# Nanobody variants against a DeoR-family regulator

An asparagine on a strand near the target's C-terminus sat at the centre of the binding site, a polar residue among leucines and an isoleucine. The target was a DeoR-family transcriptional regulator from Fannyhessea vaginae, possibly one domain of it. All structures and outcomes here were computed, and none came from an assay.

Target sequence: MNSNGYNTETYQRLTLIRQKLLERGSISTQEISSMFNVSVQTARKYLRDLEAAHQIKRVHGGVVTSSSFFERLRIDIDNKKRLCKAAAQLIESHDTIYIDGGSSYYYLTDYIPSTYNISVFTCSLPIALHIKETTNYKVYVLGGKVNDITFETHSIDTVREAQNYFVDKAFLGISGFTEKEGFTENNAYALALKQQFMKNAKQSIVVAGAKKEGKVALKKAFGFDEIDVFITNKEVHMHLDESIAKQLNILLV

Starting nanobody: QWQLVESGGGLVQAGGSLRLSCTASGFKFGLYNMGWYRQTAGNEREWVAFITTVGETYYADSVKGRFTISRDNAKNTVYLQMNSLKPEDTAVYYCATLRPSRRRGISWGQGTPVTVSS

Computed backbone of the complex, before any changes:
């Protein structure tokens, strides 16, 4: 028995559910049921136990997403900082940039010289607040309904507003990447906003650590031929066609 | 202002060698793929060689085995070592950064002429 009164198997299952949720951003009751070969009732009990421990937020219909952006932020933090440091090298003074939601970009502005004159658009309340507390940059938060779990704006109105903005650089988040499927994303609403800023940016950048290699998320976001810069870890090894290799700048950290 | 300055061109006998250099300024050189192109009178510019930010190299079929592209990021310089030169290699050679944005286009140097006499 652990301190929460769970047997070892239940504790291990709850830990695995939490880890999957932090990796993917969401998990359904049906996925949990299949993962452990348990009833939907038992899967719901697991989610109630995680919610009571303040580790997730439940939504109607059994769909569960991560309860905290900051829990995701703590995963692989040193690598996120290294990747953000490399990504910041692309930013020039007087740039207008879009920073996508997600914990991968939280540290980006920490590595931009404080003497630069930067304007930032974002859908992420945590990222906007961090930038306001730590820089003198102009920050614009895209409007719309704030998601209770991610603290991001991803509504239809958010995408409509984004159509009117053109930026120098867009830093786009993703959930996984492979040579065959390209870049993939778990959240369909987040995808529409990413695609809009990819169209409206002079340069599109994806930062994704090696832990996302080989993962295929819910929906294709974009191919390697559709972005301008890919920043990842040295251990990532991909064989891209010559035509893509000419167009895509790959930076390894 | 982004600038690319080629040097090292000149007159050389067939079978000889030349080394072209291109020095970059005004941008963070190590973040960009670099290429060499050439142009003969009355023709479009032709791709010759390409080097990525991670050091992978690619060559046009007409120059494979004879030309070698390299870069020195500390000196903001890309090189083209040209060996076993042929009269058909006679052209103006251009260094280029292959910017990854359709809206910015390719940045070109002024070119350095190479003449290979038979």
């Amino acid at each position: 028995m652990n301190s929460n009164g769970y047997n070892t198997e239940t504790y291990q299952r709850l830990t695995l559910i939490r880890q999957k949720l932090l990796e993917r951003g969401s998990i359904s009751t049906q996925e949990i049921s299949s993962m452990f070969n348990v009833s939907v009732q038992t899967a719901r009990k697991y989610l109630r136990d995680l919610e009571a421990a303040h580790q997730i937020k439940r939504v109607h219909g059994g769909v569960v997403t991560s309860s905290s952006f900051f829990e995701r932020l703590r995963i692989d933090i040193d690598n996120k900082k290294r990747l953000c440091k490399a990504a910041a090298q692309l930013i020039e003074s007087h740039d207008t940039i879009y920073i996508d939601g997600g914990s991968s970009y939280y540290y980006l502005t920490d590595y931009i010289p404080s003497t630069y004159n930067i304007s930032v658009f974002t859908c992420s309340l945590p990222i906007a607040l961090h930038i306001k507390e730590t820089t003198n940059y102009k920050v614009y938060v895209l409007g719309g309904k704030v998601n209770d779990i991610t603290f991001e704006t991803h509504s239809i109105d958010t995408v409509r507003e984004a159509q009117n903005y053109f930026v120098d650089k867009a830093f786009l988040g993703i959930s996984g990447f492979t040579e065959k499927e390209g870049f993939t994303e778990n959240n369909a609403y987040a995808l529409a906003l990413k695609q809009q800023f990819m169209k409206n940016a002079k340069q599109s950048i994806v930062v994704a650590g090696a832990k996302k290699e080989g993962k295929v998320a819910l929906k294709k976001a974009f191919g390697f031929d559709e972005i301008d810069v890919f920043i990842t870890n040295k251990e990532v090894h991909m064989h891209l066609d010559e035509s893509i290799a000419k167009q895509l700048n790959i930076l390894l950290v | 202002q982004w600038q690319l300055v080629e040097s090292g061109g000149g007159l050389v006998q067939a079978g000889g060698s030349l080394r072209l250099s291109c020095t970059a300024s005004g941008f963070k050189f190590g973040l960009y793929n670099m290429g060499w192109y050439r142009q003969t009178a009355g023709n479009e510019r032709e791709w010759v060689a390409f080097i990525t930010t991670v050091g992978e190299t690619y060559y046009a079929d007409s120059v494979k085995g004879r030309f070698t592209i390299s870069r020195d990021n500390a000196k903001n310089t890309v090189y083209l070592q040209m060996n076993s030169l042929k009269p058909e290699d006679t052209a103006v050679y251009y260094c280029a950064t292959l910017r990854p944005s359709r809206r910015r286009g390719i940045s070109w140097g002024q070119g350095t002429p190479v003449t290979v006499s038979s």

Each mutant was built from, and compared with, the best design so far, called the reference.

## N33T

Swapping N33 in the nanobody's CDR1 for threonine made the modelled interface deteriorate. The asparagine had hydrogen-bonded to target N249, the central asparagine, and to the backbone of A245 and L248. The mutant could not be placed reliably, perhaps because threonine was too short to reach those partners.

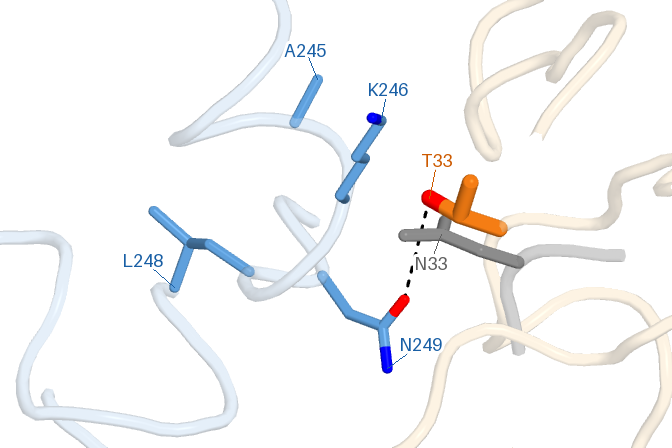
N33T beside target A245, K246, L248 and N249, with the old side chain gray, the new one orange and target residues blue. In every panel, a dashed line is a polar contact in that particular model; only those that persist from model to model count as bonds in the text.

## K28Q

With glutamine replacing K28 in CDR1, the nanobody was predicted to bind more weakly. The lysine had rested against target Q89 and hydrogen-bonded to its backbone. No dependable pose emerged for the mutant, so the cause stayed uncertain.

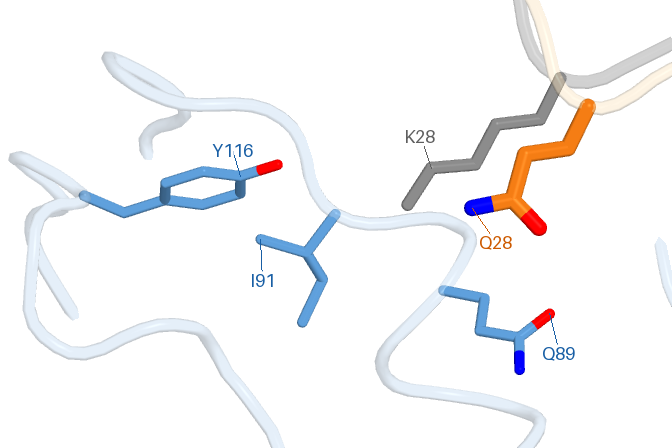
K28Q with target Q89, I91 and Y116.

## F50L

The modelled interface improved when F50 in CDR2 became leucine, and this mutant became the reference. Phenylalanine had touched target A245 and K246, whereas leucine touched only A245. Elsewhere, binder N33 gained a backbone hydrogen bond to target N249 as binder L31 lost one, and binder W47 and Y58 reached target E242 and L240, respectively. A smaller hydrophobic side chain may have let the nanobody settle better against this helix.

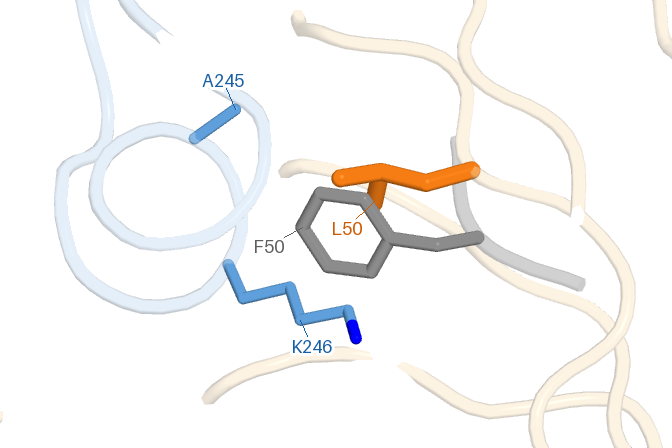
F50L with target A245 and K246.

## R104Q

Changing R104 in CDR3 to glutamine left predicted binding about the same, and the swap was not kept. Neither side chain held a lasting contact with the target. Binder R102 gained a hydrogen bond to the backbone of target E226, without evident benefit.

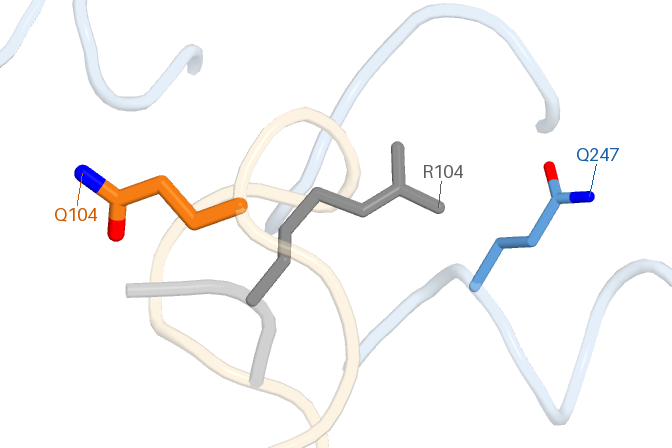
R104Q with target Q247.

## L50E

Glutamate in place of binder L50 made the modelled interface deteriorate sharply. Leucine had covered target A245, and the mutant had no trustworthy placement. Burying a charge against alanine's methyl group, near the acidic target E242, was probably costly.

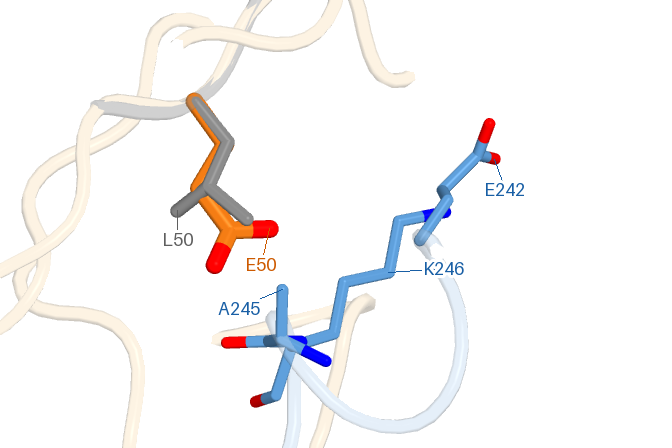
L50E laid onto the earlier design's pose, with target E242, A245 and K246.

## V54W

The CDR2 mutant V54W was predicted to bind more weakly. Valine had leaned on target L252, and tryptophan reached I250 as well, while binder P100 gained a backbone hydrogen bond to target Q203. These added contacts did not explain the decline, though the large ring may have fitted the strand awkwardly.

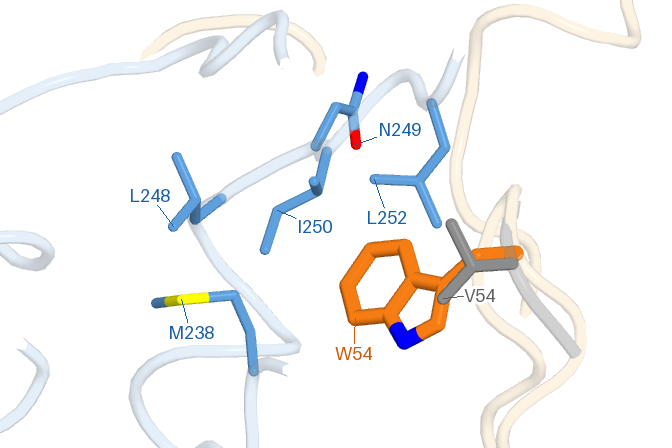
V54W with target M238, L248, N249, I250 and L252.

## Y58R

Replacing Y58 in CDR2 with arginine weakened predicted binding. Both residues hydrogen-bonded to the backbone of target L240 and lay against E242, but only tyrosine also covered A245. Arginine formed no salt bridge with E242, so its charge apparently did not make up for the lost ring.

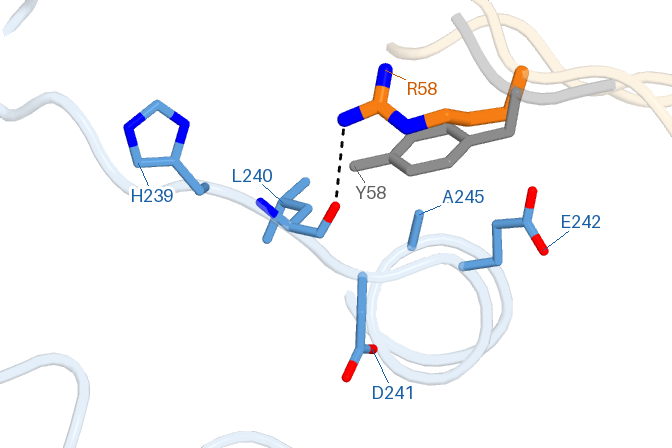
Y58R with target H239, L240, D241, E242 and A245.

## F29L

The CDR1 swap F29L improved the modelled interface greatly and joined F50L in the reference. Neither residue contacted the target consistently. Binder Y32 gained contact with target N249, while binder K28 and Y58 lost their hydrogen bonds to the target backbone and binder W47 left target E242. The contacts alone did not account for so large a gain. Leucine may have changed how the loop sat, and thus how it presented its neighbours.

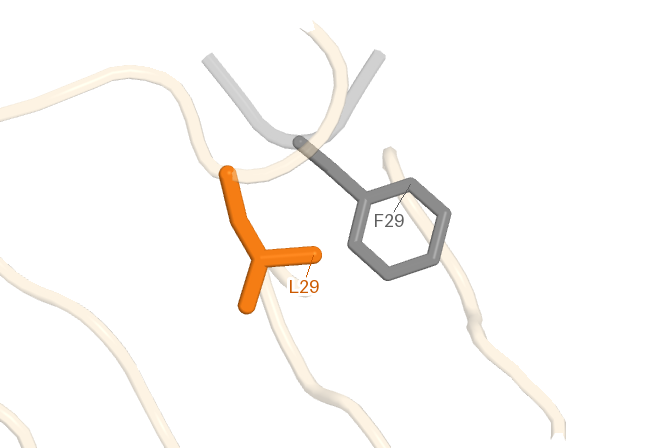
F29L, with no target residue close enough to be drawn.

## L31V

Shortening L31 in CDR1 to valine gave a mutant predicted to bind more weakly than the new reference. Leucine had nestled against target Q89, L90 and L251, with its backbone hydrogen-bonded to N249. Valine kept only L90 and L251, suggesting that this patch needed leucine's reach. The salt bridge from binder R99 to target D228 also disappeared.

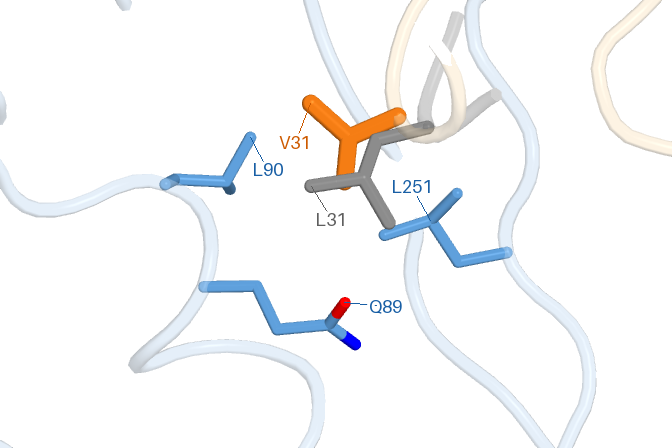
L31V with target Q89, L90 and L251.

## N33Q

When binder N33 was lengthened to glutamine, the modelled interface deteriorated severely. Glutamine retained asparagine's contacts with target A245 and N249, and additionally touched L248 and hydrogen-bonded to its backbone. The loss was therefore not apparent from the contacts. Together with N33T, it suggested a tight requirement for asparagine's length and shape.

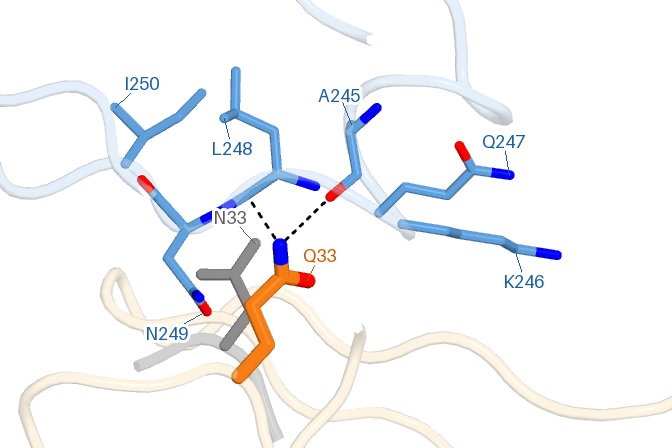
N33Q with the target stretch from A245 to I250.

## L50I

Isoleucine at binder position 50 left the modelled interface about level, and leucine stayed. In this reference leucine touched target A245 and K246, while isoleucine met only K246. New contacts from binder V54 and R99 may have offset that loss, and either aliphatic side chain seemed acceptable.

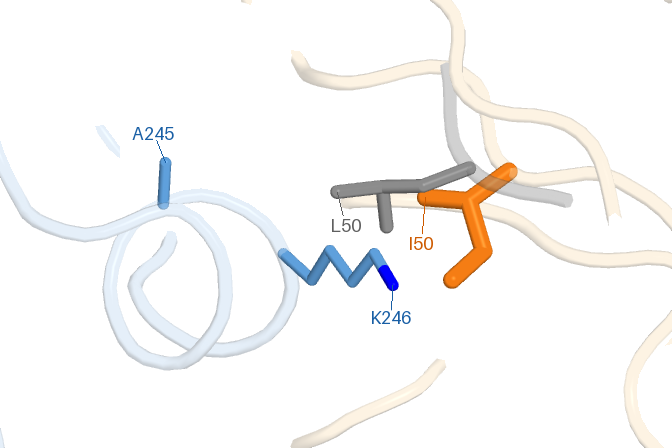
L50I with target A245 and K246.

## Y32L

Predicted binding weakened when Y32 in CDR1 was swapped for leucine. Tyrosine had lain against target L90 and N249, but leucine only grazed N249. Binder N33 also lost its hydrogen bond to the backbone of target A245. Leucine probably could not span the surface that the ring had covered.

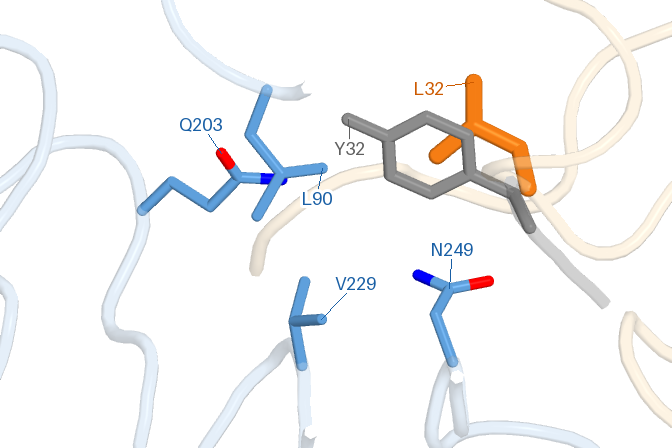
Y32L with target L90, Q203, V229 and N249.

## L98R

The modelled interface deteriorated with the CDR3 swap L98R. Leucine had fitted against target K246, L248 and N249, whereas arginine merely brushed Q247. The nanobody shifted, losing contacts that included the salt bridge between its R99 and target D228. A long, positive side chain likely suited neither the hydrophobic L248 nor the like-charged K246.

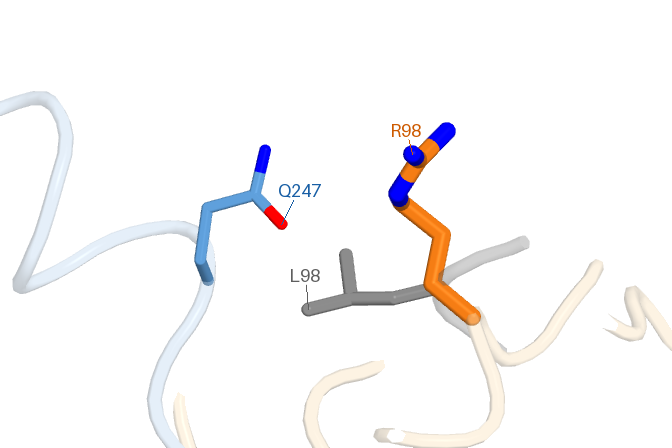
L98R with target Q247, the old binder laid onto the new pose.

## V54L

Leucine in place of binder V54 made little difference to predicted binding, so valine was retained. Like tryptophan, leucine added target I250 to the existing contact with L252, while binder N33 lost its bond to the backbone of target A245. The position seemed to tolerate modest growth without rewarding it.

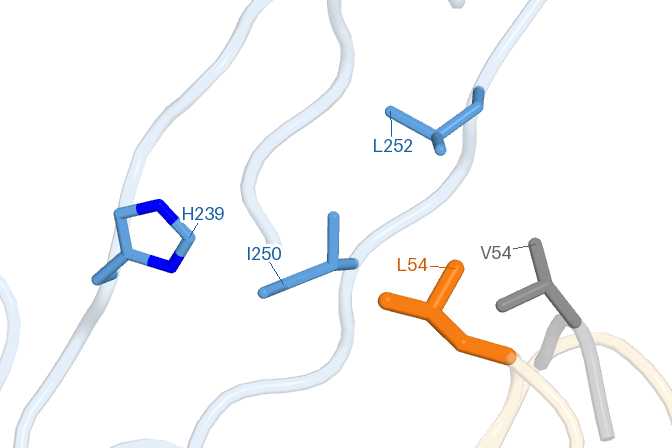
V54L with target H239, I250 and L252.

## Y32T

The mutant carrying threonine for binder Y32 was predicted to bind more weakly. Threonine hydrogen-bonded to target N249 but gave up the ring's packing against L90 and N249, and binder L98 lost touch with target K246. As with Y32L, losing the broad aromatic surface was a plausible cause.

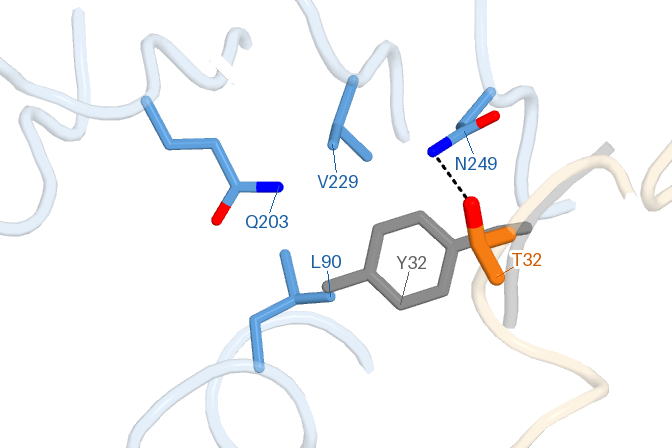
Y32T with target L90, Q203, V229 and N249.

## The final reference

The best design of the series carried F29L and F50L. It was predicted to bind far more tightly than the start, with moderate confidence in the modelled interface.

Final nanobody: QWQLVESGGGLVQAGGSLRLSCTASGFKLGLYNMGWYRQTAGNEREWVALITTVGETYYADSVKGRFTISRDNAKNTVYLQMNSLKPEDTAVYYCATLRPSRRRGISWGQGTPVTVSS

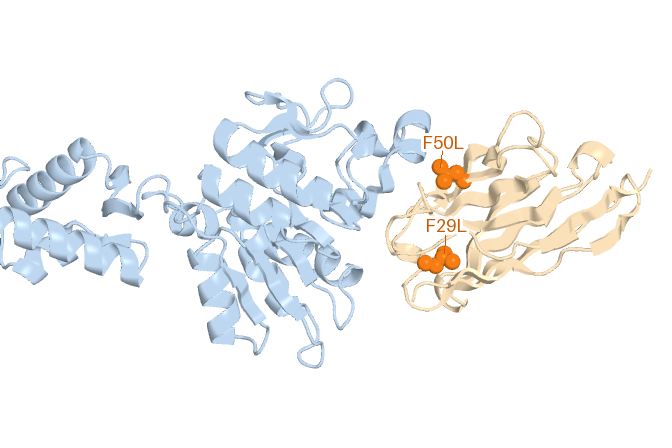
The whole final complex, with the target pale blue, the binder pale orange and the F29L and F50L side chains as orange spheres.

## What this target wanted from a binder

The predictions favored a binder that surrounded target N249 and covered the hydrophobic residues beside it. In CDR1, that meant leucine at 31 against target L90 and L251, tyrosine at 32, and asparagine at 33 for hydrogen bonding. Lysine was preferred to glutamine at 28, and leucine strongly to phenylalanine at 29, even without direct contact.

Around the target's helix at A245 and K246, the models favored binder leucine or isoleucine at 50, tyrosine at 58 and leucine at 98. Valine or leucine sufficed at 54. Binder R99 and R103 formed salt bridges with target D228, though neither was varied.

The swaps to avoid, by these predictions, were charged residues at the packing positions (glutamate at 50, arginine at 58 or 98), smaller side chains at 31 or 32, tryptophan at 54, and even close polar substitutes at 33.